Fitting a nanobody to a polar sheet on a Flavobacteriales protein

A binder that covers charged and hydroxyl groups must replace the water it strips from them, while finding enough nonpolar surface to pack against. That is the problem at this site on a carboxypeptidase regulatory-like domain-containing protein from a Flavobacteriales bacterium, where serines, charged residues and a few hydrophobic side chains share a set of strands edged by acidic loops. All structures and binding outcomes here are computed predictions, with no measured affinities behind them.

Target sequence: MLRVLLFPFLFATAFLQAQTAKLDLLNSVQVQGFVSDSLTGKPVYDCLVEYYTIEGQRKAVSSVNEDGRYSMFIPVGKPFELRITKENGYCEMRRNVEAVPFGVKEFRKDLYLQPHALHP

Starting nanobody: QVQLQESGGGSVQAGGSLRLSCVASGSISGFELMDWYRQAPGKQRELVAGIASDGYTQYGDFVKGRFTISRDNAKNTVYLQMDSLKPEDTAVYYCAAVFGTPTEPAKRYWGHGTQVTVSS

The predicted pose of the binder on its target:
Amino acid sequence: MLRVLLFPFLFATAFLQAQTAKLDLLNSVQVQGFVSDSLTGKPVYDCLVEYYTIEGQRKAVSSVNEDGRYSMFIPVGKPFELRITKENGYCEMRRNVEAVPFGVKEFRKDLYLQPHALHP
Amino acid sequence: QVQLQESGGGSVQAGGSLRLSCVASGSISGFELMDWYRQAPGKQRELVAGIASDGYTQYGDFVKGRFTISRDNAKNTVYLQMDSLKPEDTAVYYCAAVFGTPTEPAKRYWGHGTQVTVSS
Repeated sequence: MLRVLLFPFLFATAFLQAQTAKLDLLNSVQVQGFVSDSLTGKPVYDCLVEYYTIEGQRKAVSSVNEDGRYSMFIPVGKPFELRITKENGYCEMRRNVEAVPFGVKEFRKDLYLQPHALHP
Repeated sequence: QVQLQESGGGSVQAGGSLRLSCVASGSISGFELMDWYRQAPGKQRELVAGIASDGYTQYGDFVKGRFTISRDNAKNTVYLQMDSLKPEDTAVYYCAAVFGTPTEPAKRYWGHGTQVTVSS
């Protein structure tokens, strides 16, 4: 009865949580690709590519360069959604992406934006 | 509201260096992405460099290792170290920052721009 130790259970829990967070960071893939106009095939730059979890939470954002290239790191093994927005000229696009398998370090996903009607 | 103020622009001879700074102030902090863009007369605005809150960086292809982006999250400040400057780097350089709630589309805020002039 004297040896009920209220001790390191809380520390062990915190340590395991820290280790899990580090492992999650190591299990990411570089998702990259090109953003293009769906009608012309020309690069769409000056827009944002956003990573959302399936629960609807935004976790990362990438700008798009002059060639239309974007890049970001996303956890492997879970499905996700990419959304693209540009302030002028294009509709928001959403694309569900299947989980990238463990062991894949780079994954290409090209994205196509639909222009708005050209009449303002 | 968010205010972005660039500094560090000016004139330099080809081969020289400049360091741009941009401080974000206002009611928003913890930007998801901070970027530098540039626009020369008669040209499209183009991404120079971007840095995400987790430290991930992206550069325009024309940079070719000459520029380095960094950020100080405690100061809401982004920097662009520009080395080996060429006359074609002459442009107005704009700071941009991206913020939003997890459930709303991210919004990009723009600075006023700072002139960089590189003479041969």

Residues are numbered sequentially along each chain, not by an antibody scheme. The nanobody starts with CDR3 around target Arg58, CDR1 over target Val61 to Ser63, CDR2 against target Ser71 and Phe73, and its framework along the loops. Mutations are always in the binder, and each trial is compared with the reference, the best design so far, initially this one.

Trial 1, Glu32→Val/Pro102→Met, is predicted to diminish binding. In the reference, CDR1's Glu32 forms a salt bridge with target Arg58 and rests on target Val61, while CDR3's Pro102 makes a backbone hydrogen bond to that arginine's backbone. Valine removes the charge and methionine may loosen the loop, but the variant has no reliable pose in which to check either idea.

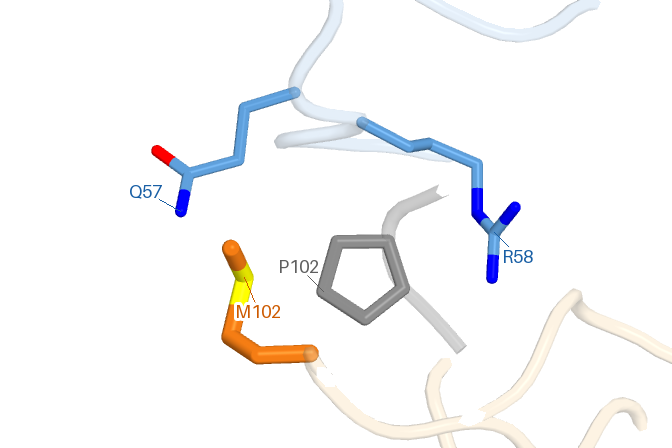
Pro102→Met overlaid on the reference pose near target Gln57 and Arg58, with the old side chain gray, the new one orange and target residues blue. Only one of the repeated predictions is pictured each time, with dashes for its possible hydrogen bonds; the text follows the consensus of the predictions, so the two can differ.

Trial 2, Glu32→Tyr/Phe99→Ile, gives a poorer predicted binder. A bulky neutral ring replaces the carboxylate facing target Arg58, which CDR3's Phe99 only grazes. The model cannot place this variant with confidence, and either mutation could be responsible.

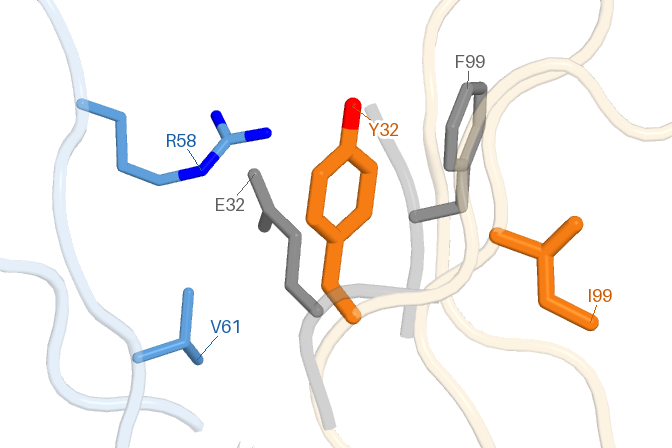
Glu32→Tyr/Phe99→Ile overlaid on the reference pose beside target Arg58 and Val61.

With Gly100→Glu/Arg108→His in trial 3, both in CDR3, predicted binding is weaker. Gly100 hydrogen-bonds through its backbone to target Arg58. Arg108 forms a salt bridge with target Asp46, bonds to the backbone of target Cys47 and lies against target Leu48. The new pose is uncertain, but a shorter, mostly neutral histidine is unlikely to do all of this.

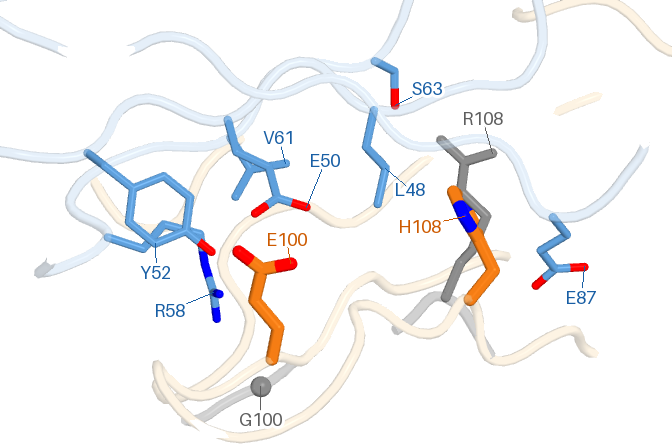
Gly100→Glu/Arg108→His overlaid on the reference pose, with target Leu48, Glu50, Arg58 and Val61 among the residues drawn.

Trial 4, Gln58→Trp/Arg108→Asn, comes out behind in the prediction. The binder's Gln58, in CDR2, hydrogen-bonds to target Ser62 and the backbones of target Ser63 and Arg69. A rigid indole may not fit there, and asparagine has no charge to offer target Asp46. No dependable pose emerges.

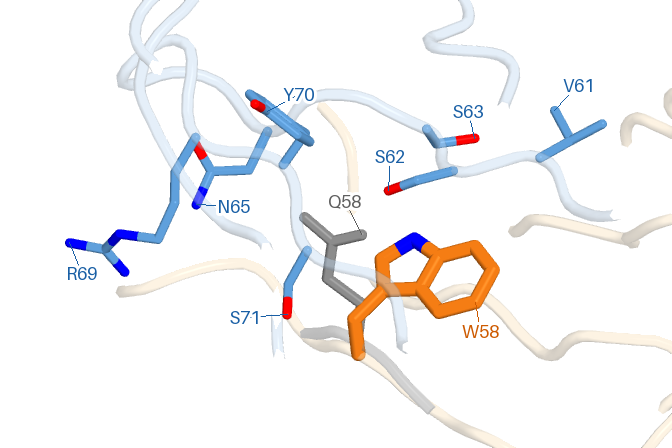
Gln58→Trp overlaid on the reference pose near target Ser62, Ser63 and Arg69 to Ser71.

Trial 5, Leu33→Phe/Arg108→Ser, is less likely to bind, by the model. CDR1's Leu33 sits on target Val61, Ser62 and Ser63, where a ring might crowd the strand, and serine gives up the arginine's reach and charge. Both explanations are inferences, since the docking is unresolved.

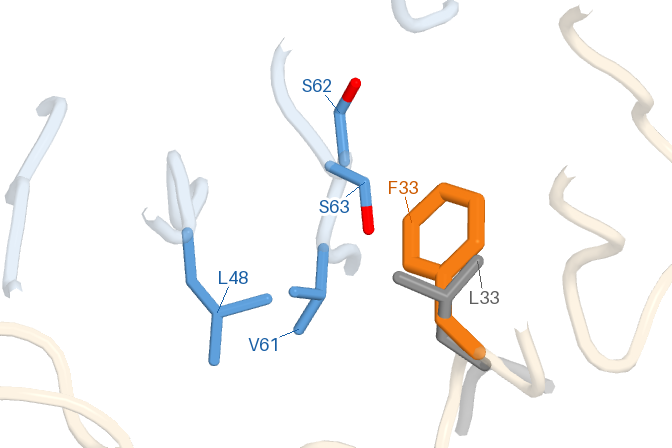
Leu33→Phe overlaid on the reference pose by target Leu48 and Val61 to Ser63.

Trial 6, Asp54→Asn/Thr57→Ile/Tyr59→Phe, is predicted to boost binding and becomes the reference. These CDR2 positions are peripheral. Asn54 now brushes target Phe73, position 57 still has no stable contact, and Phe59 skims target Asn65 as the tyrosine did. Elsewhere, binder Ala106 gains packing on target Glu50 and binder Gly100 loses its bond to target Arg58. The contacts do not explain the improvement.

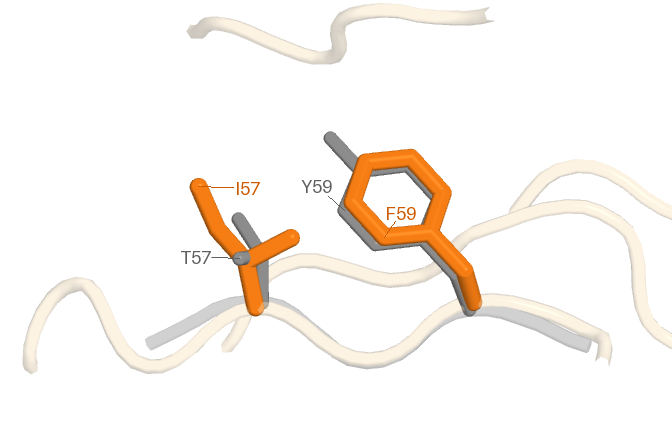
Thr57→Ile and Tyr59→Phe, with no target residue near enough to draw.

Trial 7, Phe59→Pro/Glu104→Tyr/Pro105→Gln, yields weaker predicted binding. Pro59 loses touch with target Asn65. In CDR3, Tyr104 lacks the backbone hydrogen bond that Glu104 makes to target Arg58, and Gln105 trades light contacts with target Glu50 and Tyr52 for equally light ones with target Thr85 and Glu92. Binder Thr101 and Pro102 also lose their backbone bonds to target Arg58, suggesting that the loop's shape has been disturbed.

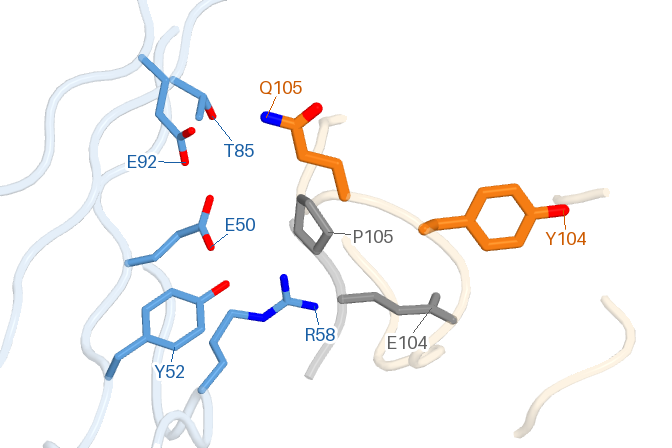
Glu104→Tyr/Pro105→Gln with target Glu50, Tyr52, Arg58, Thr85 and Glu92.

In trial 8, Leu33→Phe/Tyr56→Leu/Ala106→Leu makes a far poorer predicted binder. CDR2's Tyr56 hydrogen-bonds to target Ser71 and packs against it and target Phe73, and leucine cannot make that side-chain bond. CDR3's Ala106 lies against target Glu50 and Arg58, perhaps with little room to grow, and Phe33 again adds bulk over target Val61. Without a trustworthy pose, these effects cannot be separated.

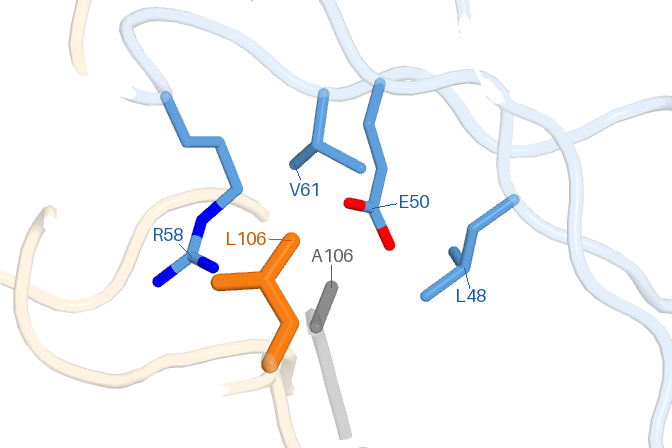
Ala106→Leu among target Leu48, Glu50, Arg58 and Val61.

Trial 9, Val98→Ile/Glu104→Asn, falls behind in the prediction. CDR3's Val98 touches target Leu48 and Val61, a hydrophobic patch that might not take an extra carbon. Glu104 bonds to target Arg58 through its backbone, which asparagine could in principle do too. The model finds no convincing pose, and the cause stays open.

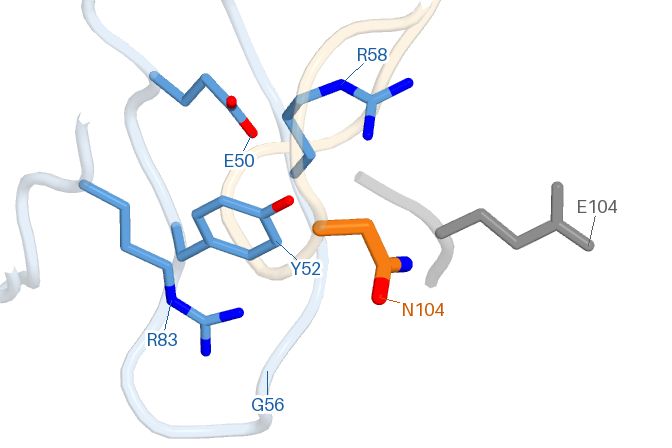
Glu104→Asn overlaid on the reference pose near target Glu50, Tyr52, Arg58 and Arg83.

Trial 10, Ala52→Gly/Arg108→Tyr, is predicted to diminish binding sharply. CDR2's Ala52 has only marginal contact with target Val61, though glycine could make the loop more mobile. Tyrosine might cover target Leu48 but cannot form the salt bridge to target Asp46. How this variant would sit is unclear.

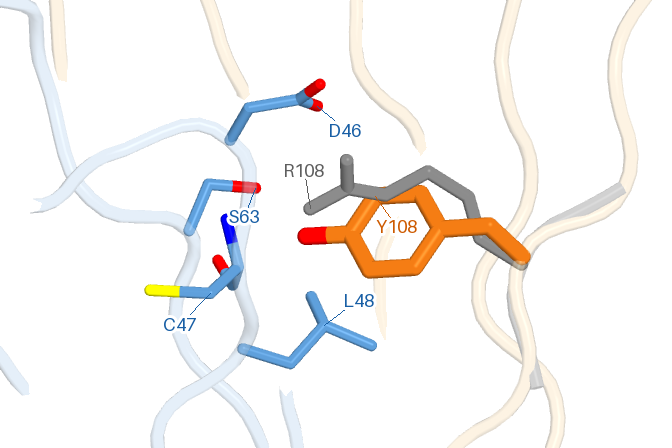
Arg108→Tyr overlaid on the reference pose by target Asp46, Cys47, Leu48 and Ser63.

With Asp35→His/Tyr56→His in trial 11, predicted binding is much stronger, and this becomes the reference. His35 in CDR1 keeps the aspartate's hydrogen bond to target Ser63, presumably at a lower cost than burying a charge. His56 preserves the tyrosine's contacts with target Ser71 and Phe73 and adds a bond to the Ser71 backbone. Binder Phe59 and Asp61 gain bonds to target Asn65, and binder Arg45 packs against target Asp46, while the bonds from binder Gln44 to target Tyr45 and binder Arg108 to target Cys47 disappear. The two histidines share the credit.

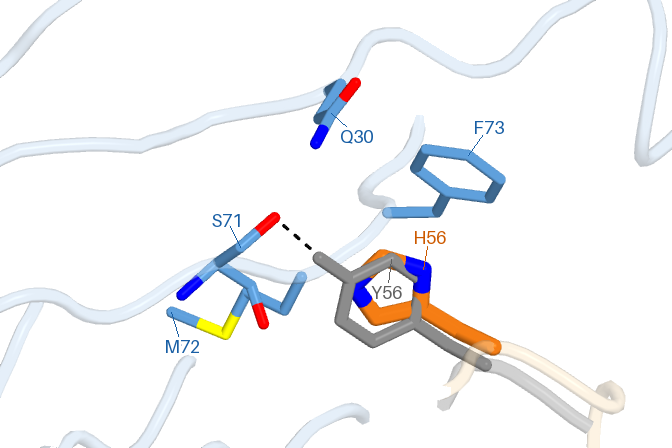
Tyr56→His with target Gln30, Ser71, Met72 and Phe73.

Trial 12, Gln58→Met/Pro102→Gly, comes out ahead in the prediction and is carried forward. Binder Met58 exchanges the glutamine's hydrogen bonds for packing on target Tyr70 and Ser71, which may suit a flexible nonpolar chain. Gly102 keeps the backbone pairing with target Arg58, so proline is not required for it. Binder Gly100 regains its bond to that arginine, binder Glu104 adds a backbone bond to target Tyr52, and binder Gln44 recovers target Tyr45, although binder Tyr37 loses its bond to target Ser63.

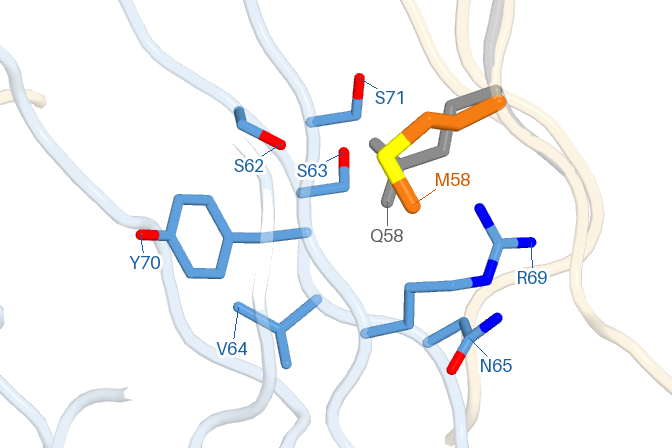
Gln58→Met beside target Ser62 to Asn65 and Arg69 to Ser71.

Trial 13, Glu32→Gln/Leu33→Val/Arg108→Val, is far less likely to bind, by the model. In this reference, Glu32 bonds to the backbones of target Ala60 and Val61 as well as pairing with target Arg58. The mutations remove the charges facing target Arg58 and Asp46 together and shorten the side chain resting on target Val61. That may be too much at once, and no credible pose remains.

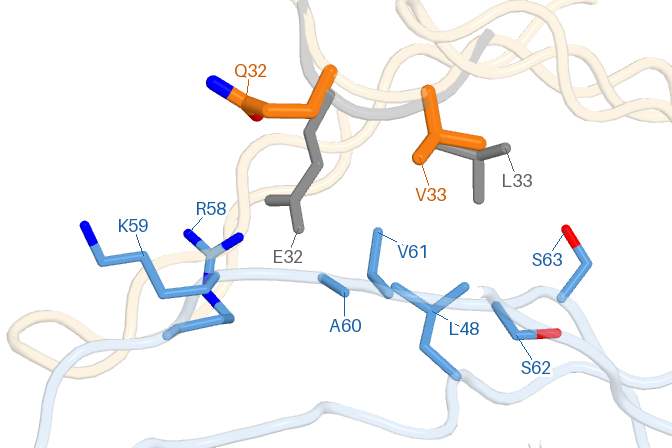
Glu32→Gln/Leu33→Val overlaid on the reference pose along target Arg58 to Ser63.

Trial 14, Glu32→Asp/Thr101→Ile, leaves predicted binding about the same, and the reference stays. The shorter Asp32 loses the salt bridge and hydrogen bonds and only grazes target Val61. Ile101 skims target Gln57 and Arg58, where the threonine packs on the arginine. New packing of binder Val98 on target Leu48 and Val61 may compensate. The Glu32 salt bridge thus appears dispensable here, so its loss alone is a doubtful explanation for the earlier setbacks.

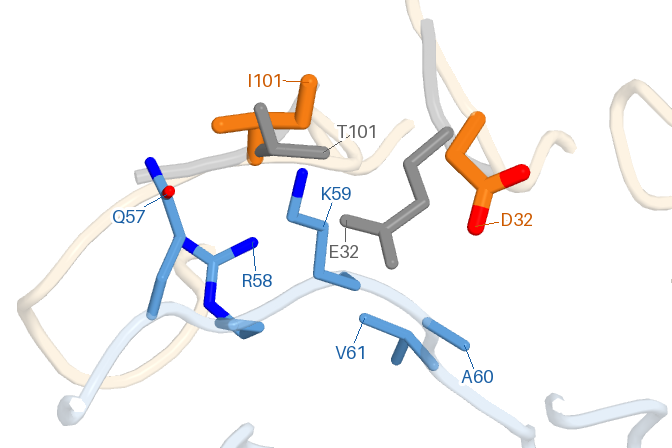
Glu32→Asp/Thr101→Ile beside target Gln57 to Val61.

Trial 15, His35→Asp/Glu104→Thr, lands far behind in the prediction. It puts a carboxylate back at the position facing target Ser63 and a branched residue where the binder's backbone bonds to target Tyr52 and Arg58. The pose is too uncertain to show which contacts survive.

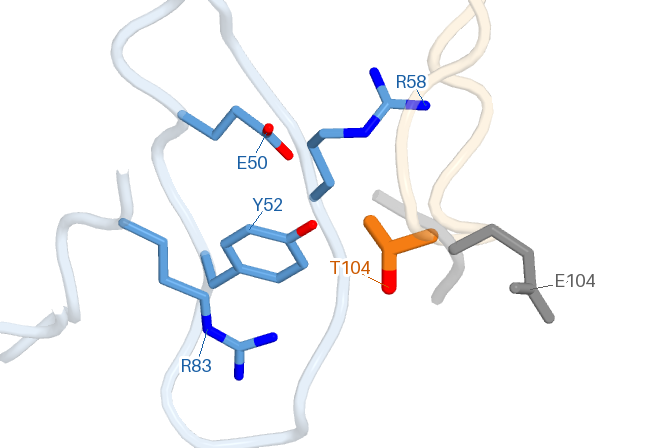
Glu104→Thr overlaid on the reference pose near target Glu50, Tyr52, Arg58 and Arg83.

Trial 16, Thr101→Ile/Glu104→Thr, makes no clear difference to predicted binding and is not kept. Ile101 has no lasting target contact, and Thr104 replaces the backbone bonds with packing on target Tyr52. Binder Gly102 loses its bond to target Arg58, but binder Thr103 makes one, and binder Pro105 settles on target Thr85. Since Thr104 is tolerated here, His35→Asp is the likelier cause of the drop in trial 15.

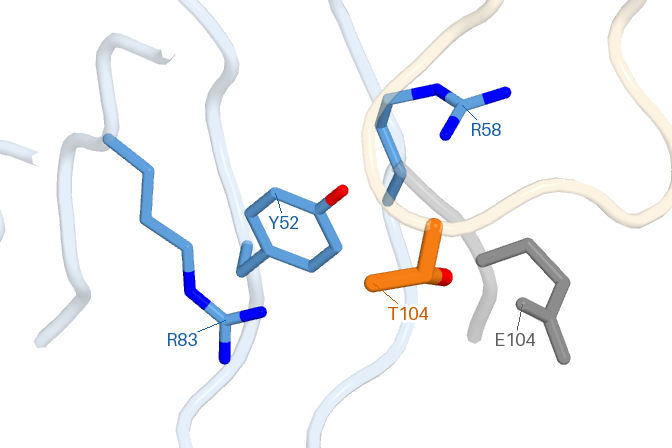
Glu104→Thr with target Tyr52, Arg58 and Arg83.

The best design is that of trial 12, a far better predicted binder than the start, with a confidently modelled interface. It carries Asp35→His/Asp54→Asn/Tyr56→His/Thr57→Ile/Gln58→Met/Tyr59→Phe/Pro102→Gly.

Final nanobody: QVQLQESGGGSVQAGGSLRLSCVASGSISGFELMHWYRQAPGKQRELVAGIASNGHIMFGDFVKGRFTISRDNAKNTVYLQMDSLKPEDTAVYYCAAVFGTGTEPAKRYWGHGTQVTVSS

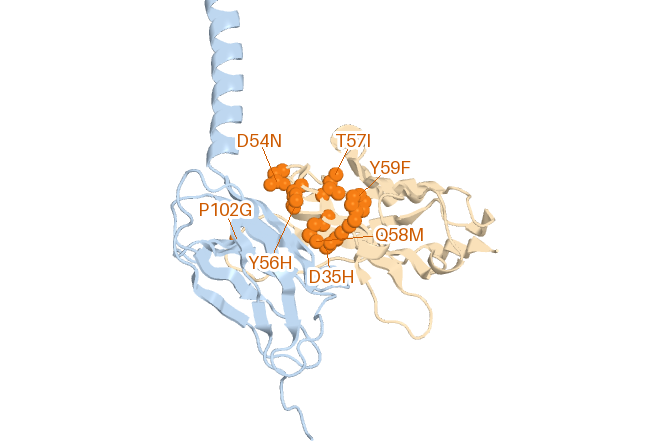
The final complex, with the target pale blue, the binder pale orange and side chains that differ from the start as orange spheres.

For this target, the predictions favor a CDR3 that offers backbone hydrogen bonds to target Arg58 and Glu50, with a small Ala106 and some latitude at binder positions 101 and 104. They favor histidine at binder 35 for target Ser63, a polar ring at binder 56 for target Ser71 and Phe73, and a flexible nonpolar chain at binder 58 for target Tyr70. Binder Leu33 and an acidic residue at binder 32 are the safer choices over target Val61. Binder Arg108 and Arg45 supply positive charge to target Asp46, while binder residues 59, 61 and 62 hydrogen-bond to the loop at target Asn65 and Glu66. The changes to avoid, on these predictions, are replacing binder Arg108, restoring binder Asp35, and adding bulk at binder 33 or 106. Every trial combines mutations, so these preferences are inferred and none is isolated.